The target is a bacterial single-stranded DNA-binding protein, a member of the family that coats exposed DNA strands during replication and repair.

Target sequence: MARTLNKVMLIGNVGRDPEIRYTPSGVPVASIRLATNEYSRDSEGQLQEYTEWHSIVAWRQLAEMAERLIQQGTKLYVEGRIRSRSYEDSSGTKRTSYEIIADSIIVLSGRKDATAPGEQASDSAEESTGGDVPF

The binder is a nanobody, a single antibody domain that reaches its target mainly through three loops, CDR1, CDR2 and CDR3. Residues are numbered sequentially along each chain as shown, not by an antibody scheme.

Starting nanobody: QVQLVESGGGLVRPGGSLRLSCAASGSTSGISDMGWYRQAPGKQRELVARIYVGKGPRYADSVKGRFTISRDNAKNAVYLQMNSLKPEDTAVYYCNAGFWEYPTVDYWGQGTQVTVSS

Backbone model:
């Protein structure tokens, strides 16, 4: 068959609590906003931080895990595949969204269910993305 | 495709009540959930309450027991009854609708101001 590859791998921080939705038959799907940061120097030598926002879609068991374990600030490893989708916004304008359909999600730190003292219970700004999260 | 219109915001004294309304129009047949978010000046937008087709409501911890979300499926409308209001509830309240087919795409209303002060 066709020999192609569609693979995305990301490590980043979750920008807000995941949105969990359900199909009419009750199958869960989660929407996760994940930030990755890159650094470069401008023409004056000043360090500039660029944040790229990724839209992660998680189905079924991954959606259930996301609801239970993922919150704003959680650090994730995500791998999956990229897919574009067309939709109309509230003004009727045609838009394109780029989604990463998750195949695997590993929680690296900041788990929602971590209540004991320690790094995993951190809602700390040090692991958050900072600033406004684009919706 | 979908347009959301909020109403019912205003100025109220602490301990008072307000009821917010949000009506959806347009291509509404695929809406899987509707809810309310709020944003106070200088803060991030946060979930207040959300209700799903076929599931019970979810609430932020800060509003449990004081706020009640309800839905009228025939009107594609969602309501937020806000009781025992506190100054920290002061914010712009935004209606939100989601679709399971487009889980990364949110539809937002323009927002309605709620101010709780003496």
């Amino acid at each position: 068959m066709a020999r192609t590859l569609n693979k995305v791998m990301l490590i980043g921080n979750v920008g807000r609590d995941p949105e969990i939705r359900y199909t009419p038959s009750g199958v869960p799907v989660a929407s996760i906003r994940l930030a990755t940061n890159e650094y470069s120097r401008d023409s004056e030598g000043q360090l500039q931080e660029y944040t790229e926002w990724h839209s992660i879609v998680a189905w079924r068991q991954l959606a259930e895990m996301a609801e239970r374990l993922i919150q704003q600030g959680t650090k994730l490893y995500v791998e999956g595949r990229i897919r574009s989708r067309s939709y109309e916004d509230s003004s009727g304008t045609k838009r394109t969204s780029y989604e990463i359909i998750a195949d695997s999600i590993i929680v690296l730190s900041g788990r929602k269910d971590a209540t004991a003292p320690g790094e995993q219970a951190s809602d700390s700004a040090e692991e958050s993305t900072g600033g406004d999260v684009p919706f | 495709q979908v347009q959301l219109v909020e109403s019912g915001g205003g100025l109220v004294r602490p301990g008072g009540s307000l009821r917010l309304s949000c009506a959806a129009s347009g291509s509404t047949s695929g809406i899987s959930d509707m809810g309310w978010y709020r944003q106070a000046p200088g803060k991030q937008r946060e979930l207040v309450a959300r209700i799903y087709v076929g599931k019970g409501p979810r609430y932020a911890d800060s509003v449990k027991g004081r706020f009640t979300i309800s839905r009228d499926n025939a009107k594609n409308a969602v309501y937020l009854q806000m009781n025992s209001l506190k100054p920290e509830d002061t914010a712009v309240y935004y209606c939100n609708a989601g679709f399971w087919e487009y889980p990364t795409v949110d539809y937002w209303g323009q927002g309605t101001q709620v101010t709780v002060s003496s």

Every structure here is a model, and every statement about better or worse binding comes from computed interface scores, not from an experiment.

In the starting model the nanobody lies across strands of the target, with CDR3 making many of the contacts. Binder W100 covers target Y22, T23, P24 and W59, while P103 sits against target V29 and V57. Beside it, T104 contacts target S55 and E99. Charged pairs appear too: binder D33 in CDR1 and D106 in CDR3 both form salt bridges with target R21, and binder R50 in CDR2 pairs with target E19. Each design below is compared with the parent sequence, meaning the best-predicted version up to that point.

The first design combines D33T and Y102P. In the parent sequence, D33 forms its salt bridge with target R21, and Y102 in CDR3 lies against target R85. Now, when it comes to D33T + Y102P, predicted binding to the target gets far worse, so the parent sequence stays. The model no longer places either new residue with confidence. Threonine has no charge to offer R21, which may be part of the reason, but the two substitutions can't be separated.

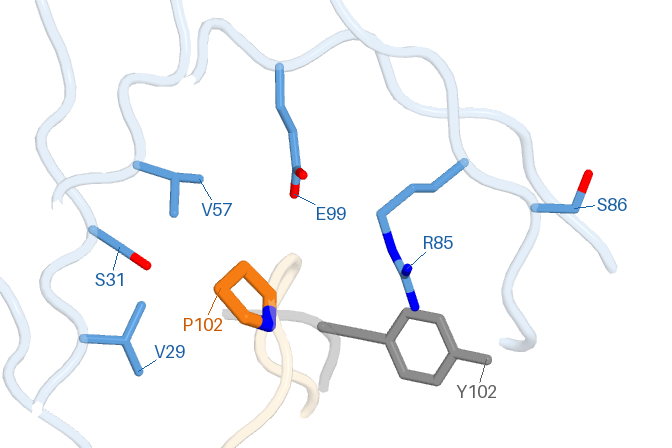
Y102P near target R85, V57 and E99, with the old side chain in gray, the new one in orange and the target's residues in blue. Dashes in these pictures mark polar contacts in a single prediction; only those that persist from model to model count as bonds in the text.

The next design pairs S32R with D33N, neighbors in CDR1. S32 makes only slight contact with target R21 and Y22; D33 is the salt-bridge partner of R21. With S32R + D33N, the binder is predicted to hold the target far less firmly, and the parent sequence is kept. Neither new side chain settles into a trusted position. Asparagine is close to aspartate in size but neutral, so the lost attraction to R21 is a plausible contributor, alongside whatever the arginine does.

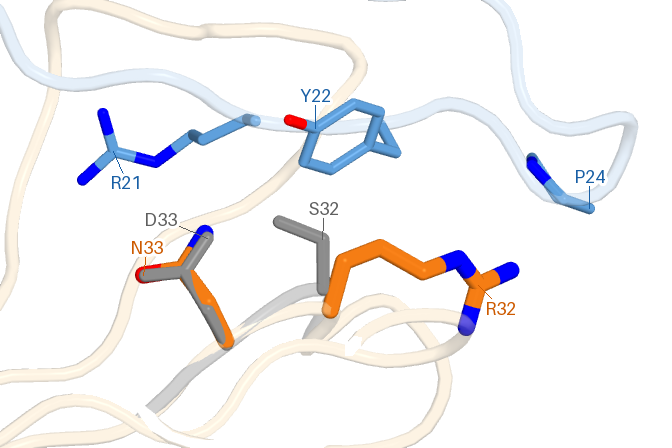
S32R and D33N laid onto the earlier design's pose, near target R21, Y22 and P24.

A single substitution follows, D106N in CDR3. D106 forms a salt bridge with target R21. The D106N mutation boosts predicted affinity for the target, and this design becomes the new parent sequence. N106 now hydrogen-bonds to both target E19 and target R21. A neutral amide can probably satisfy this mixed pair of charges better than an acid, which would sit close to the acidic E19. The gain comes even though binder R50 loses its salt bridge with E19.

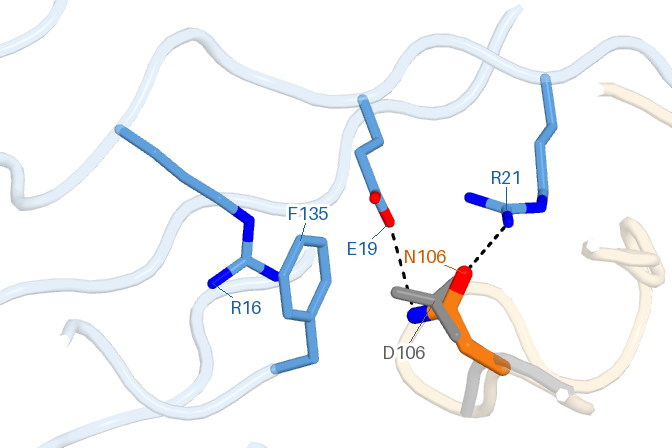
D106N near target E19, R21, R16 and F135.

F99L + T104I changes two more CDR3 positions. F99 only grazes target R21, whereas T104 contacts target S55 and E99 and hydrogen-bonds to E99. Relative to the parent sequence, F99L + T104I is predicted to bind worse, and it is set aside. L99 still only grazes R21. I104 stays against S55 and E99 but, having no polar group in its side chain, gives up the hydrogen bond. That may explain some of the drop, though W100 also loses contact with target W59 and F99L can't be excluded.

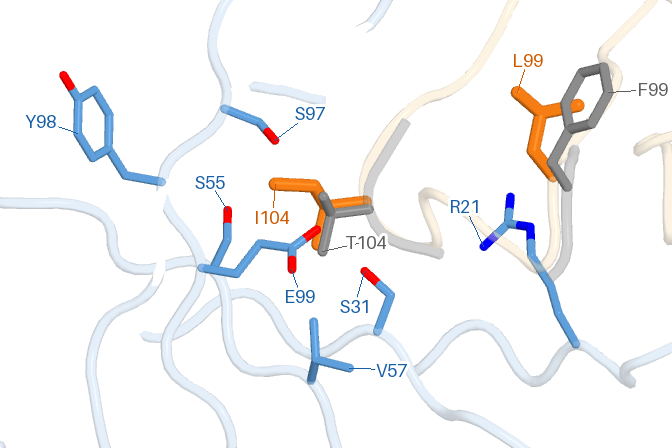
F99L and T104I near target R21, S55 and E99.

S32E + W100Y again touches CDR1, this time together with the large CDR3 aromatic. S32 has its light contact with target R21 and Y22, and W100 covers Y22, T23, P24 and W59. Now, when it comes to S32E + W100Y, predicted binding gets far worse, and the parent sequence stands. Neither new residue is placed reliably. Tyrosine has a smaller aromatic surface than tryptophan, so it may cover this patch less well, but S32E could equally be responsible.

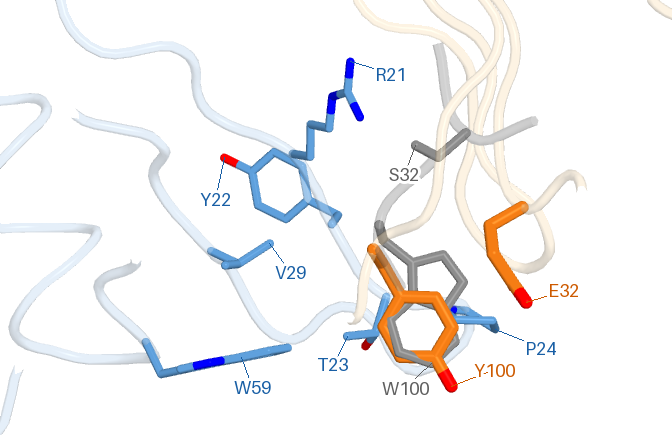
S32E and W100Y near target Y22, P24 and W59.

D33G + R50G removes two charged side chains at once. D33 pairs with target R21, while R50 in CDR2 lies near the same arginine, a like charge. With D33G + R50G, the binder is predicted to hold the target far less firmly, so the parent sequence remains. The model gives no dependable placement for either glycine. Losing the negative charge at 33 is a likely cost, but this design doesn't show how much each position matters.

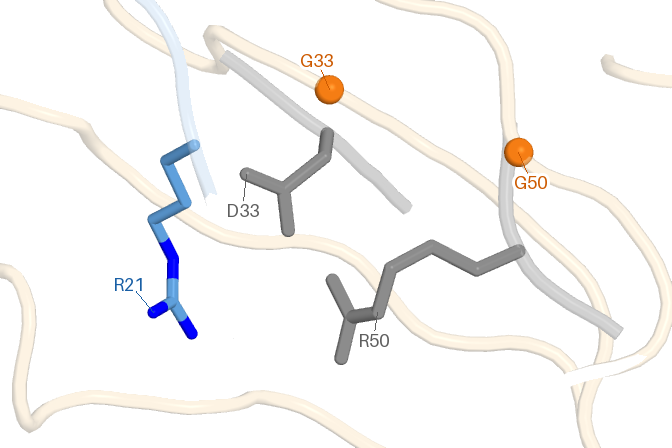
D33G and R50G near target R21.

Y52T tests one CDR2 position alone. The side chain of Y52 hydrogen-bonds to the backbone of target I20, and its ring rests on target Y22. The Y52T mutation compromises predicted affinity for the target, and the parent sequence is retained. T52 still touches Y22 but no longer bonds to I20. New salt bridges appear, from R50 to target E19 and from K55 to target E67, yet they don't make up the difference. The smaller, non-aromatic side chain probably covers Y22 less well.

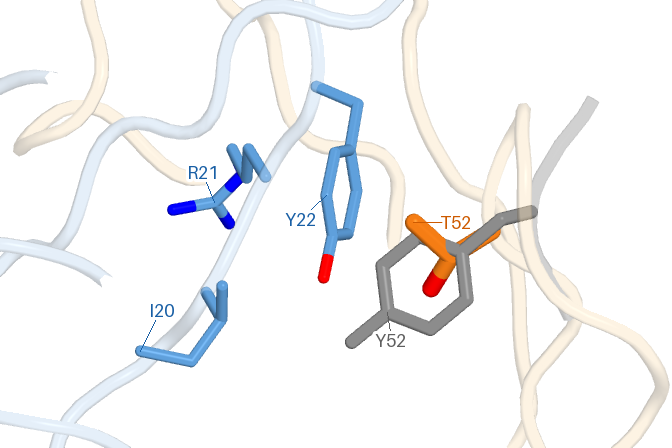
Y52T near target I20, R21 and Y22.

P103S is also a lone substitution, at the center of CDR3. P103 nestles against target V29 and V57, and its backbone hydrogen-bonds to target R21. Relative to the parent sequence, P103S is predicted to bind far worse, and it isn't carried forward. The new residue has no reliable position in the model. Serine is small and polar, so it likely makes a poorer partner for two valines than proline does.

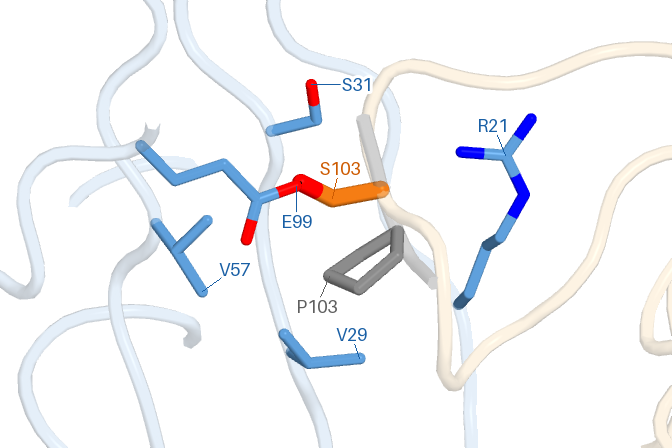
P103S near target V29, V57 and R21.

P103E + V105H returns to that position and adds a second one. P103 has the same valine contacts, and V105 lies against target Y87. Now, when it comes to P103E + V105H, predicted binding gets far worse, and the parent sequence is unchanged. Neither substitution is confidently placed. A charged glutamate is poorly suited to the nonpolar surface of V29 and V57, which may account for much of this, though the effect of V105H is unknown.

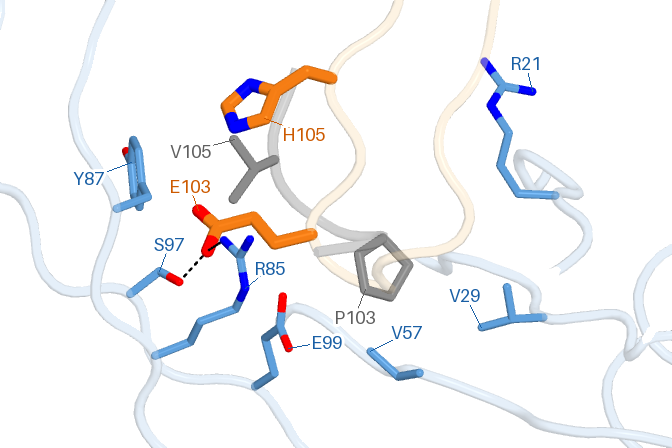
P103E and V105H near target V29, V57 and Y87.

K55R + T104G joins a CDR2 change to a CDR3 change. K55 rests on target Y22; T104 touches target S55 and E99, with a hydrogen bond to E99. With K55R + T104G, the binder is predicted to hold the target about as firmly as before, so the parent sequence stays. R55 keeps the contact with Y22, while G104 has only faint contact with target R16 and S31. Perhaps the arginine offsets the lost threonine, or perhaps neither change matters much; the pair can't say which.

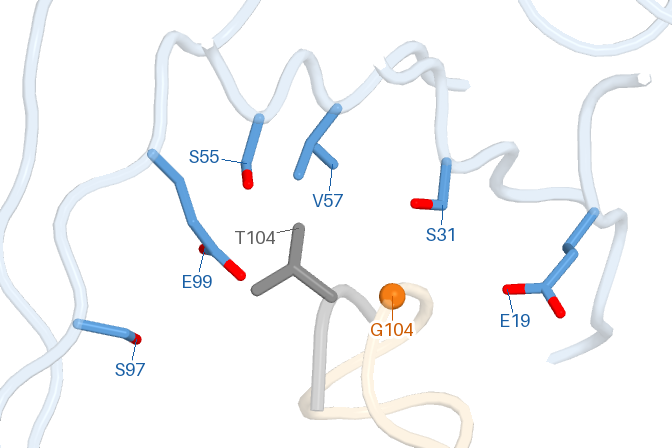
T104G near target S55, E99 and S31.

G54N + K55R changes two adjacent CDR2 residues. G54 has no lasting contact with the target, and K55 rests on target Y22. The G54N + K55R pair boosts predicted affinity for the target, and this design becomes the parent sequence. The side chain of N54 now hydrogen-bonds to the backbone of target T23. R55 stays on Y22 and adds a hydrogen bond to the backbone of target G26. These new polar contacts probably help, though their shares are unknown.

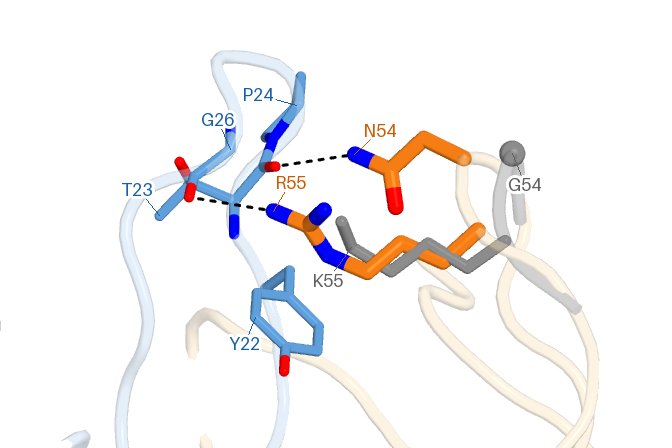
G54N and K55R near target Y22, T23 and G26.

S32G isolates the CDR1 serine that makes light contact with target R21 and Y22. Relative to the parent sequence, S32G is predicted to bind far worse, and it is dropped. G32 has no lasting contact of its own, but the larger change is elsewhere: W100 loses its contacts with target Y22 and W59, and Y52 loses its contact with target I20. Position 32 may therefore matter mostly through its effect on neighboring aromatics, although so large a drop isn't fully explained by the contacts.

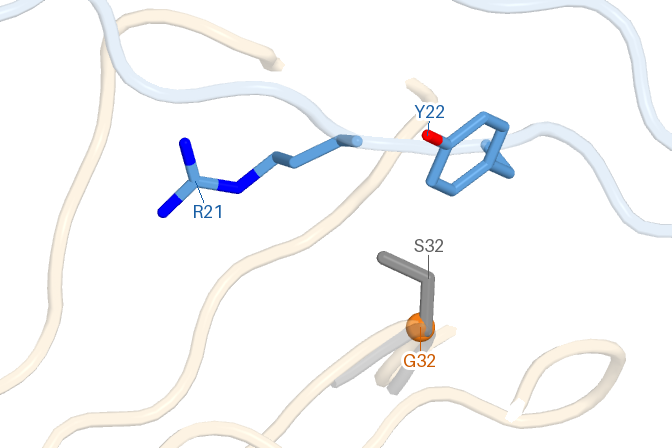
S32G near target R21 and Y22.

Y52W + N96M enlarges the CDR2 aromatic and changes a CDR3 residue. Y52 hydrogen-bonds to the backbone of target I20 and covers I20 and Y22; N96 only brushes target R21. Now, when it comes to Y52W + N96M, predicted binding gets better, and this design becomes the parent sequence. W52 keeps its hydrogen bond to I20 and its contact with Y22, and M96 still only brushes R21. R50 also gains a hydrogen bond to the backbone of I20. Tryptophan's broader aromatic surface is a plausible cause, but N96M can't be ruled out.

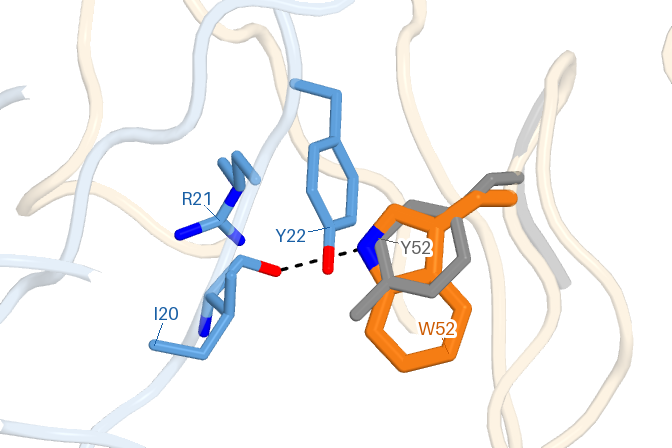
Y52W near target I20, R21 and Y22.

S32L puts a larger, greasy side chain in place of the serine that lightly meets target R21 and Y22. With S32L, the binder is predicted to hold the target less firmly, so the parent sequence is kept. L32 does find new contacts, on target T23 and P24. But W100 loses target Y22, and N54 loses its hydrogen bond to the backbone of T23. The leucine may be crowding surface that those residues already use.

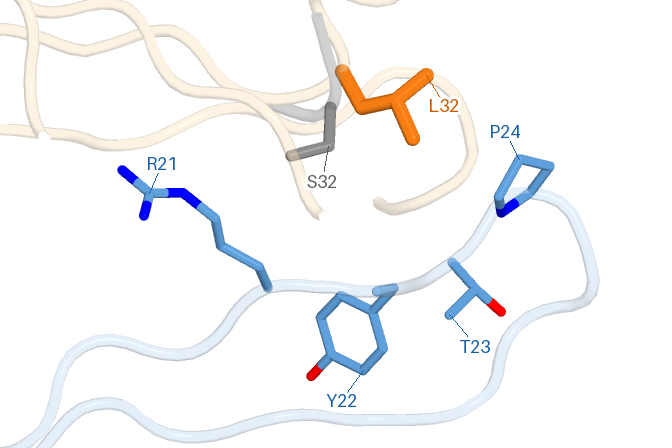
S32L near target Y22, T23 and P24.

P103W + T104I alters two neighbors in CDR3. P103 sits against target V29 and V57; T104 touches S55 and E99 and hydrogen-bonds to S97 and E99. The P103W + T104I pair severely compromises predicted affinity for the target, and the parent sequence stands. The whole pose shifts, leaving W103 near target E99 and I104 near target S31, both with minimal contact. Tryptophan is probably too bulky for the space proline fills, though T104I changes at the same time.

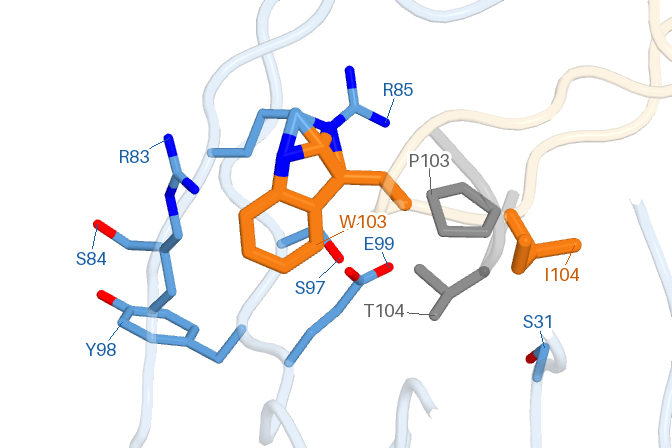
P103W and T104I near target S31, S97 and E99.

Y102I replaces an aromatic CDR3 residue that lies against target R85 and Y87. Relative to the parent sequence, Y102I is predicted to bind about the same, and the parent sequence is retained. I102 keeps Y87 but loses R85, and two framework contacts also disappear, Y37 with target F135 and Q44 with target D132. A nonpolar side chain seems to be enough here; an aromatic ring doesn't appear essential.

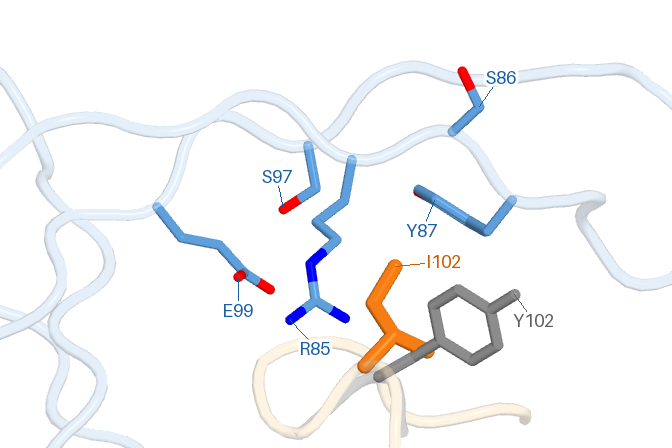
Y102I near target R85 and Y87.

W52Y + N106D restores the starting residues at two positions. W52 hydrogen-bonds to the backbone of target I20 and covers Y22, while N106 hydrogen-bonds to target E19 and R21. Now, when it comes to W52Y + N106D, predicted binding gets worse, and the parent sequence stays. Y52 keeps the I20 bond and the Y22 contact. D106 forms salt bridges with target R16 and R21 but sits close to E19, a like charge. That repulsion may contribute, as may the smaller ring at 52.

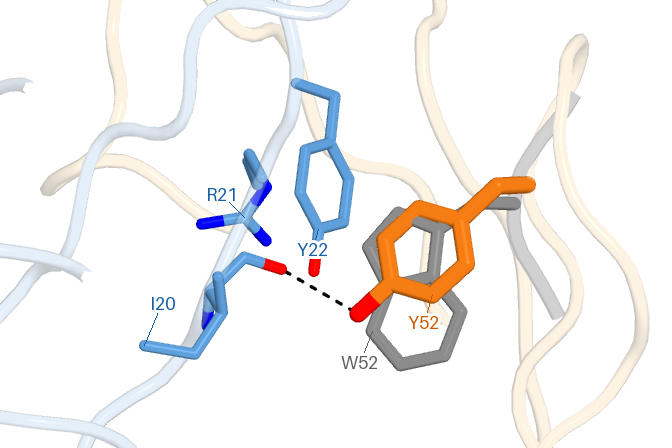
W52Y near target I20, R21 and Y22.

D33W + T104I combines a CDR1 and a CDR3 substitution. D33 forms the salt bridge with target R21; T104 touches S55 and E99 and hydrogen-bonds to S97 and E99. With D33W + T104I, the binder is predicted to hold the target far less firmly, and the parent sequence is unchanged. Neither new residue is placed with confidence. Tryptophan can't replace aspartate's charge opposite R21, a likely part of the loss, but T104I may add to it.

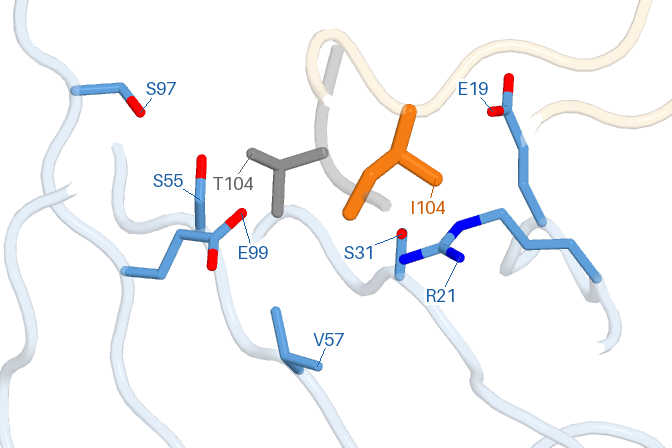
T104I near target S55, S97 and E99.

The best design overall is therefore the one that arose with Y52W + N96M. It carries D106N, G54N, K55R, Y52W and N96M, and is predicted to bind far better than the starting nanobody.

Final nanobody: QVQLVESGGGLVRPGGSLRLSCAASGSTSGISDMGWYRQAPGKQRELVARIWVNRGPRYADSVKGRFTISRDNAKNAVYLQMNSLKPEDTAVYYCMAGFWEYPTVNYWGQGTQVTVSS

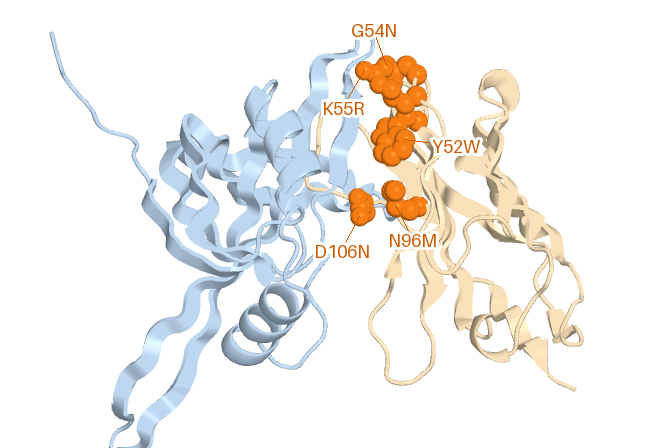
The whole final complex, with the target in pale blue, the binder in pale orange, and the side chains that differ from the start as orange spheres.

What does this target want from a binder? The predictions favor a compact, nonpolar residue at 103, against target V29 and V57: proline stays, since serine alone fares far worse and the designs with glutamate or tryptophan do too. They favor a negative charge at 33, facing target R21. Threonine, asparagine, glycine and tryptophan all coincide with large predicted losses there, though always alongside a second change. At 106, where target E19 and R21 lie close together, neutral asparagine is favored over aspartate.

Around target I20 and Y22, position 52 calls for a large aromatic that can also hydrogen-bond. Threonine is predicted to be worse, and tryptophan looks preferable to tyrosine, though it was never tested alone. W100 is best left in place, with the caution that its one replacement came with S32E. Asparagine at 54 and arginine at 55 are favored as a pair. Serine at 32 should stay: glycine and leucine each lower the prediction on their own, even though the serine itself touches little.

Some positions are more forgiving or less certain. Position 102 tolerates isoleucine in the predictions. At 104, isoleucine appears only in designs that lose ground, while glycine appears in one that holds level, so threonine is the cautious choice, not a proven need. Above all, the predictions advise against giving up the charge opposite R21, putting polar or bulky groups against the valines, or disturbing the aromatics over Y22.